# Mutating a nanobody against NTF2-related export protein 1

The target was NTF2-related export protein 1 from Bos taurus: ASVDFKTYVGQACRAAEEFVNVYYSTMDKRRRLLSRLYMGTATLVWNGNAVSGQESLSEFFEMLPSSEFQINVVDCQPVHDEATPSQTTVLVVICGTVKFEGNKQRDFNQNFILTAQASPSNTVWKIASDCFRFQDWAC

Starting nanobody, numbered sequentially along the chain: QGQLVESGGGLVQPGGSLRLSCADAGDSFRNDALAWYRQAPGKERELVARIKSDGDIYYADFVKGRFTISRDNAKSTLYLQMNSLKPEDTAMYYCARYELDRRILIAKKYWGQGTRVTVSA

Here is the predicted structure of the unmutated complex.
Amino acid sequence: ASVDFKTYVGQACRAAEEFVNVYYSTMDKRRRLLSRLYMGTATLVWNGNAVSGQESLSEFFEMLPSSEFQINVVDCQPVHDEATPSQTTVLVVICGTVKFEGNKQRDFNQNFILTAQASPSNTVWKIASDCFRFQDWAC
Amino acid sequence: QGQLVESGGGLVQPGGSLRLSCADAGDSFRNDALAWYRQAPGKERELVARIKSDGDIYYADFVKGRFTISRDNAKSTLYLQMNSLKPEDTAMYYCARYELDRRILIAKKYWGQGTRVTVSA
């Protein structure tokens, strides 16, 4: 039996919300482990600046000040099969606020392309692509 | 942009100690994350230790408590105290400074020219 699109998106959103909770908790509390959530070949564009590869990502995240993220909105959907025909992927769109030590609180938008990896016990989600940008529209 | 000048390298016997220094001529030292890297002949440059402006410190696994990174903001100087030196520690040692652009939170890395450490009988 087929699952309608609304239900399919709902199931993907639950998985994405769980990943997002782990991601920002790791970012705020266990920063050194954050790069493990990325694929080895993952790419990040941070405020228009590209970072790629596990070593560069790890160094990048380590250099960021301590952070306090608050997530306001998470949207997601599976990426259409025609766009990623050999890989199960999910687009995740996040909006929220963050305070980095030494900076004022800022609005941000972040997008992930998550890819599913099989394991003996569970599907493991990893980030393939990441785009992060401060949004200076509020207040 | 400041210059980074390393000193304190030299020849030492196994089990010996050396203290490396890195002086920064720039005026933003206290705000920057700082690190020591090393490069042995034929190998890639690798992180030894990093100290952030807030005092958070990371050591590579191979250090195993033998080295201590520290900074003196008043003197704009980064240190690496190296104890219990082994022949495997033979390398050029470089200091690095990470200058953080607070507007976009991107760090630019600046390197010193290095100081040589040789550990041999």

Every structure and outcome here reflects a model's prediction of the interface, not a laboratory measurement.

## 1. Asp56 to Val

Mutating the binder's Asp56 to Val in CDR2 left predicted binding about the same. Aspartate had formed a salt bridge with target Arg32 but sat near the like charge of target Glu62, whereas valine only grazed Arg32. The lost attraction and relieved repulsion may have cancelled. The starting design remained the incumbent, the best so far.

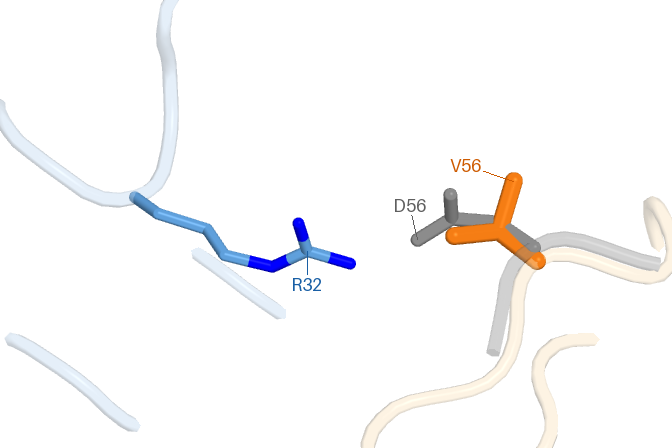
Asp56 to Val beside target Arg32, with the old side chain gray, the new one orange and target residues blue. Only one of the repeated predictions is pictured each time, with dashes for its possible hydrogen bonds; some don't hold up in repeat predictions, and the text doesn't count them.

## 2. Arg103 to Glu

Arg103 to Glu in CDR3 made no appreciable difference to computed binding. Both residues hydrogen-bonded to target Arg106 through their backbone, which may explain why reversing the charge was tolerated. Glutamate's added contact with target Trp137 brought no evident benefit.

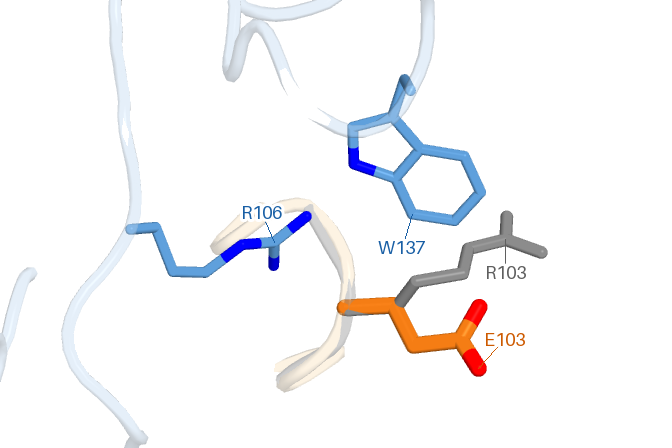
Arg103 to Glu, with target Arg106 and Trp137.

## 3. Ile104 to Thr

With Ile104 to Thr in CDR3, the nanobody was predicted to bind about as tightly as before. Threonine, also branched but smaller and polar, kept the backbone hydrogen bonds to target Trp46 and Asn47 and still rested against the latter.

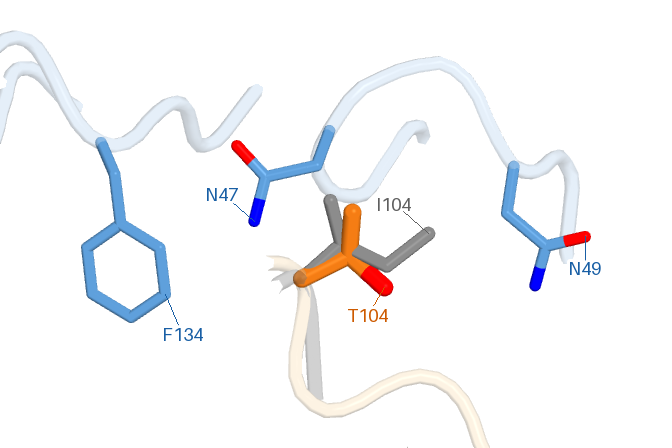
Ile104 to Thr near target Asn47, Asn49 and Phe134.

## 4. Asp54 to Tyr

Asp54 to Tyr in CDR2 was predicted to weaken binding. Tyrosine lay against target Glu101, removing a close pairing of negative charges. However, binder Asp56 lost its salt bridge to target Arg32, and binder Ala33 lost touch with target Met63. These indirect losses may have outweighed the local relief.

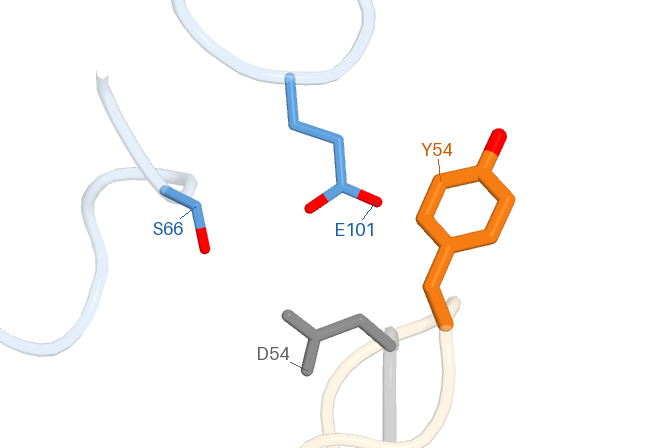
Asp54 to Tyr, with target Ser66 and Glu101.

## 5. Asp54 to Tyr and Arg102 to Asn

This step combined Asp54 to Tyr with Arg102 to Asn in CDR3, and computed binding went down. Tyrosine touched target Pro65 and Glu101 and hydrogen-bonded to the latter's backbone. Asparagine bonded only through its own backbone, giving up arginine's side-chain bonds to target Glu101 and Asn103. Since Tyr54 had been unfavorable alone, asparagine's share was unclear.

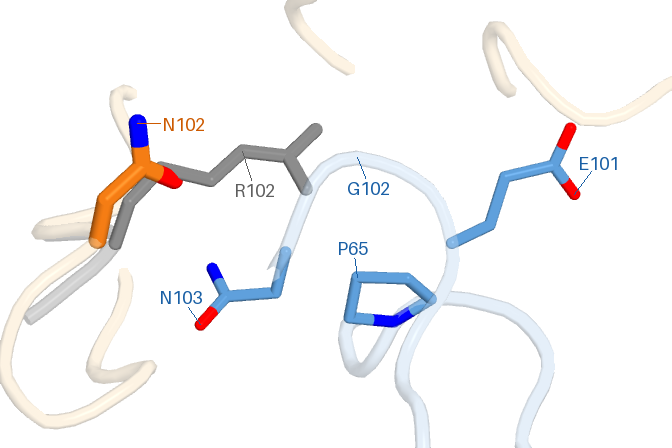
Arg102 to Asn beside target Pro65, Glu101, Gly102 and Asn103.

## 6. Arg50 to His and Arg102 to Ser

A design carrying Arg50 to His in CDR2 and Arg102 to Ser was predicted to bind more weakly. Histidine replaced the salt bridge to target Glu62 with a hydrogen bond. Serine lost the bonds to target Glu101 and Asn103, making just a backbone bond to target Arg106. Binder Ala33 and Ala107 also lost contact with target Met63. Either mutation could have been responsible.

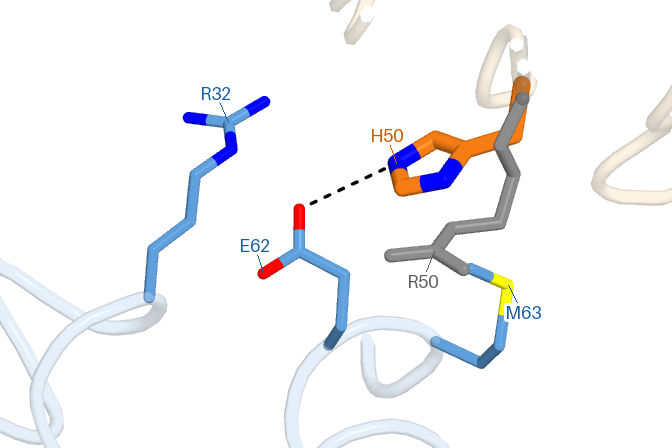
Arg50 to His, with target Arg32, Glu62 and Met63.

## 7. Ile57 to Tyr

Computed binding held steady after Ile57 to Tyr in CDR2. Both residues reached target Arg32 through a backbone hydrogen bond, so the larger side chain apparently had little to add.

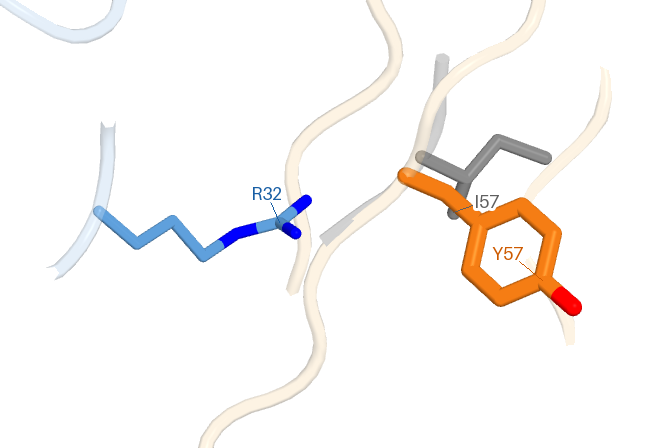
Ile57 to Tyr near target Arg32.

## 8. Lys52 to Val

Lys52 to Val in CDR2 was predicted to leave binding roughly unchanged. Lysine's hydrogen bonds to the backbone of target Glu62 and Leu64 gave way to simple contact with Glu62. Binder Asp54 and Asp56 no longer sat near like charges on the target, which perhaps compensated.

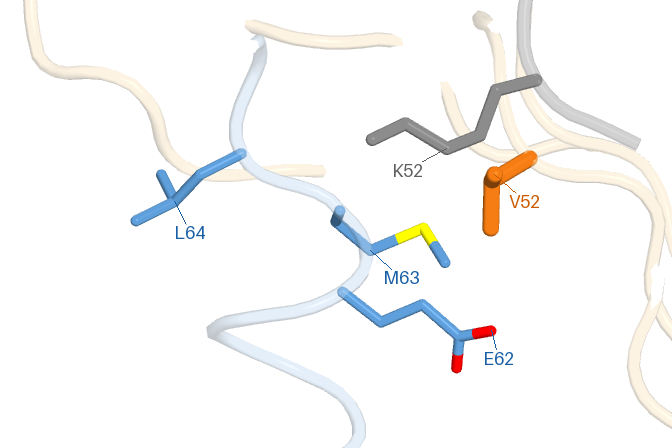
Lys52 to Val, with target Glu62, Met63 and Leu64.

## 9. Arg102 to His and Lys109 to His

Together, Arg102 to His and Lys109 to His in CDR3 were predicted to weaken binding greatly. Arginine had hydrogen-bonded to target Glu101 and Asn103, and lysine had formed a salt bridge with target Glu59. Histidine is shorter and mostly uncharged, so it may suit these acidic surroundings poorly. The mutant could not be placed reliably on the target, leaving its contacts unknown.

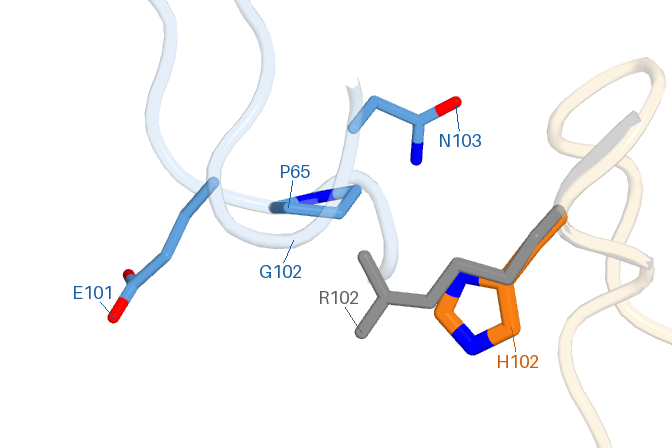
Arg102 to His, with target Pro65, Glu101, Gly102 and Asn103.

## 10. Ala33 to Tyr

Computed binding went down with Ala33 to Tyr in CDR1. Alanine had touched target Met63, and tyrosine reached target Glu62 as well, but binder Arg50 lost its own contact with that methionine. The bulky ring may have crowded its neighbor.

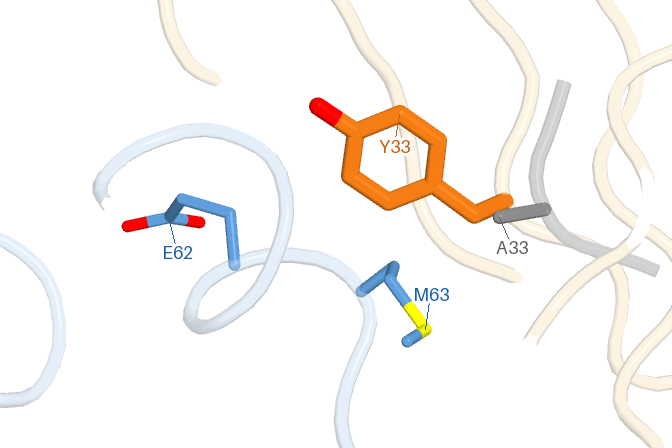
Ala33 to Tyr beside target Glu62 and Met63.

## 11. Arg50 to Ile and Tyr98 to Ile

Pairing Arg50 to Ile with Tyr98 to Ile in CDR3 gave a design predicted to bind more weakly. Ile50 still met target Met63 but lost the salt bridge to target Glu62. Ile98 gave up tyrosine's hydrogen bond and packing with target Glu59 and scarcely reached Met63. Both mutations removed polar interactions, and neither could be blamed separately.

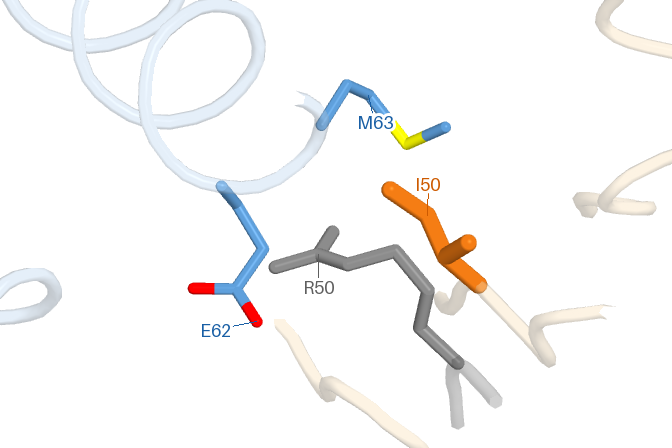
Arg50 to Ile near target Glu62 and Met63.

## 12. Leu105 to Met

Leu105 to Met in CDR3 was predicted to strengthen binding, and this design replaced the start as the incumbent. Leucine had nestled among target Trp46, Pro65, Phe100 and Phe134. Methionine kept those contacts, reached target Asn103 and gained a backbone hydrogen bond to Trp46. Its longer, flexible side chain probably fitted this largely aromatic pocket better.

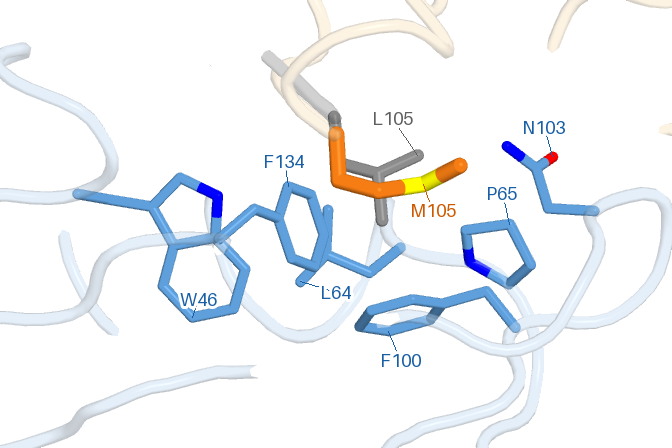
Leu105 to Met among target Trp46, Leu64, Pro65, Phe100, Asn103 and Phe134.

## 13. Ile104 to Leu

Made on the Met105 incumbent, Ile104 to Leu left computed binding about level. Leucine lost a contact that isoleucine made with target Trp137 in this design. It still touched target Asn47 and kept the backbone bonds to that residue and target Trp46, which seemed to matter more.

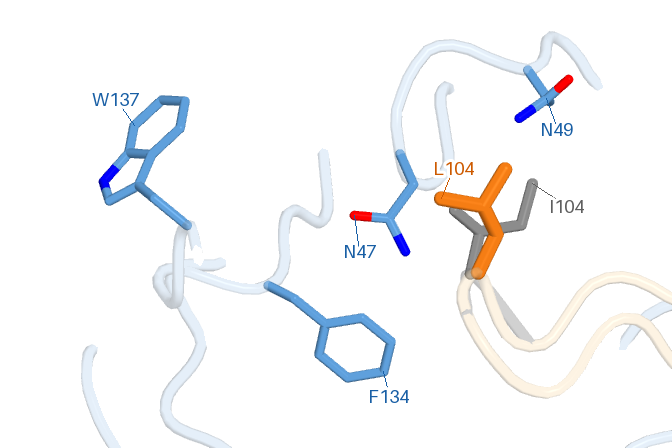
Ile104 to Leu, with target Asn47, Asn49, Phe134 and Trp137.

## 14. Arg50 to Trp

With Arg50 to Trp, the nanobody was predicted to bind slightly more tightly, and the mutation joined Met105 in the incumbent. Tryptophan lay across target Glu62 and Met63. Arginine's salt bridge to that glutamate disappeared, but binder Lys52 formed one instead, so the ring may have added surface while a neighbor supplied the charge. Packing lost elsewhere, against target Trp46 and Met63, perhaps limited the gain.

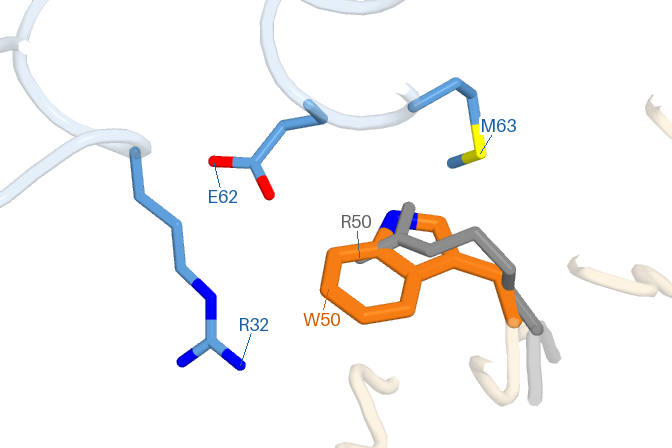
Arg50 to Trp beside target Arg32, Glu62 and Met63.

## 15. Ile104 to Thr

Ile104 to Thr, now alongside Trp50 and Met105, had little effect on predicted binding. Side-chain contact shifted from target Asn47 to target Trp137, while the backbone bonds to target Trp46 and Asn47 persisted. Isoleucine stayed in the incumbent.

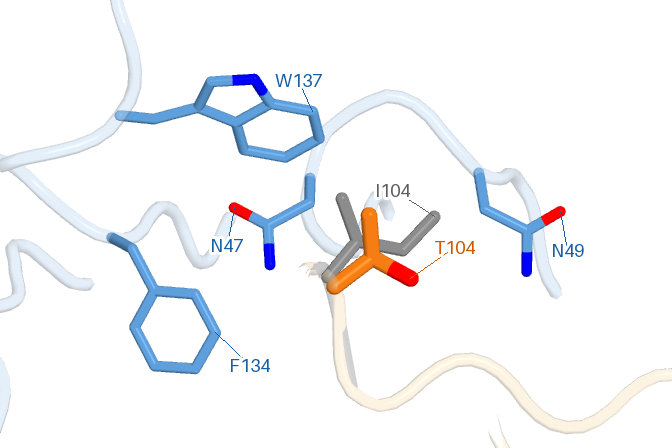
Ile104 to Thr, with target Asn47, Asn49, Phe134 and Trp137.

## 16. Ala107 to Phe

Ala107 to Phe in CDR3 was predicted to bind about as well as the incumbent and was not kept. Alanine had only brushed target Met63, whereas phenylalanine pressed against it and target Leu64. That gain may have been offset by the loss of salt bridges from binder Lys52 to target Glu62 and from binder Asp56 to target Arg32.

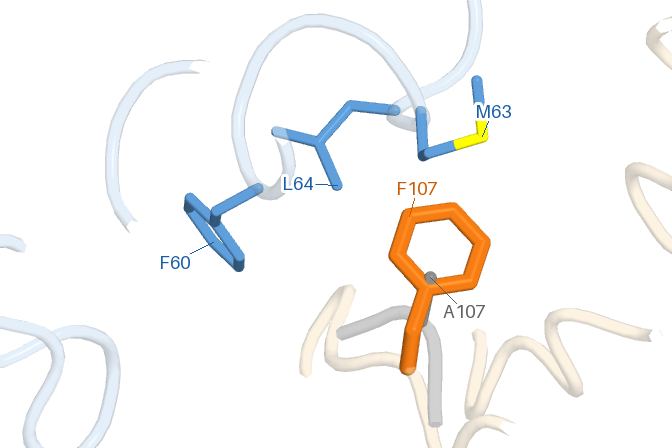
Ala107 to Phe near target Phe60, Met63 and Leu64.

## 17. Asp32 to Asn and Ala107 to Val

After Asp32 to Asn in CDR1 and Ala107 to Val, computed binding went up slightly, and both entered the incumbent. Binder position 32 made no lasting target contact before or after. Valine settled against target Met63, as did binder Ala33, and binder Met105 regained its packing with target Trp46. Valine may have filled a small gap, but an indirect effect of removing aspartate's charge could not be excluded.

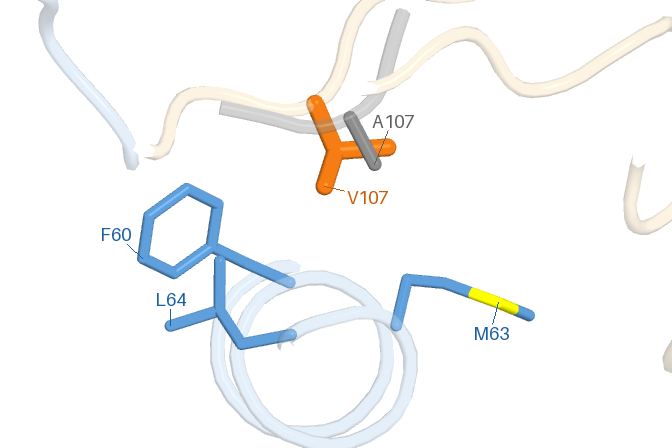
Ala107 to Val, with target Phe60, Met63 and Leu64.

## 18. Trp50 to Arg

The reversion Trp50 to Arg was predicted to weaken binding, so tryptophan stayed. Arginine formed salt bridges with target Glu59 and Glu62 and still touched target Met63. However, the ring's packing against Glu62 vanished, binder Lys52 lost its bridge to that glutamate, and binder Ala33 lost contact with the methionine. As in step 14, tryptophan seemed to cooperate better with its neighbors.

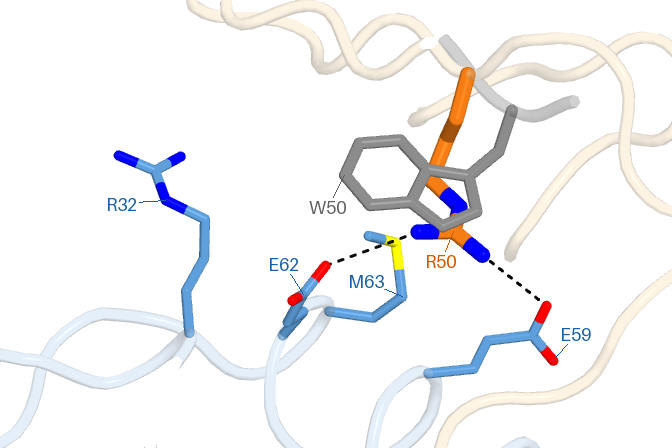
Trp50 to Arg beside target Arg32, Glu59, Glu62 and Met63.

## The final design and what the target favors

The best design came from step 17 and carried Asp32 to Asn, Arg50 to Trp, Leu105 to Met and Ala107 to Val. It was predicted to bind far more tightly than the start, with moderate confidence in the modelled interface.

Final sequence: QGQLVESGGGLVQPGGSLRLSCADAGDSFRNNALAWYRQAPGKERELVAWIKSDGDIYYADFVKGRFTISRDNAKSTLYLQMNSLKPEDTAMYYCARYELDRRIMIVKKYWGQGTRVTVSA

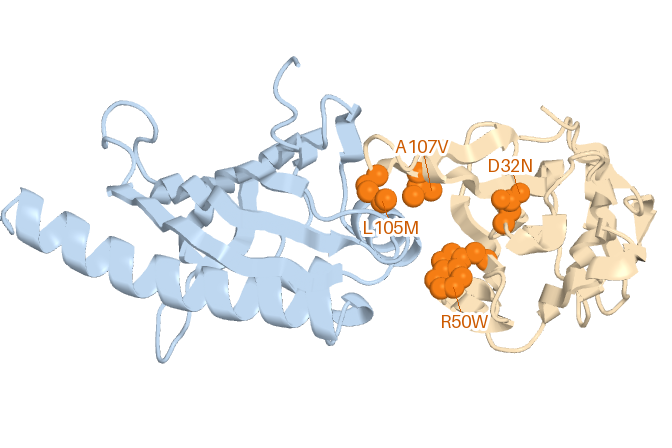
The final complex, with the target pale blue, the binder pale orange and side chains that differ from the start as orange spheres.

The predictions favored a flexible hydrophobic side chain at binder position 105, with methionine preferred over leucine in the pocket of target Trp46, Pro65, Phe100 and Phe134. Binder Leu100 and Ile106 added nonpolar contacts nearby but were never varied. Around target Met63, the favored binder combination was a broad aromatic ring at 50, a small residue at 33 and a modest hydrophobic one at 107, although valine was tested only together with Asn32.

The target's acidic residues were met by positive charges and hydrogen-bond donors: binder Tyr37, Tyr98 and Lys109 at target Glu59, binder Lys52 at target Glu62, and binder Arg102 at the backbone of target Glu101. Binder positions 57, 103 and 104 bonded through their backbones and tolerated the substitutions tried.

The predictions argued against tyrosine at binder position 33 or 54, and against the paired mutations that removed Tyr98, Arg102 or Lys109. Overall, they tended to favor closer packing that preserved the surrounding polar network.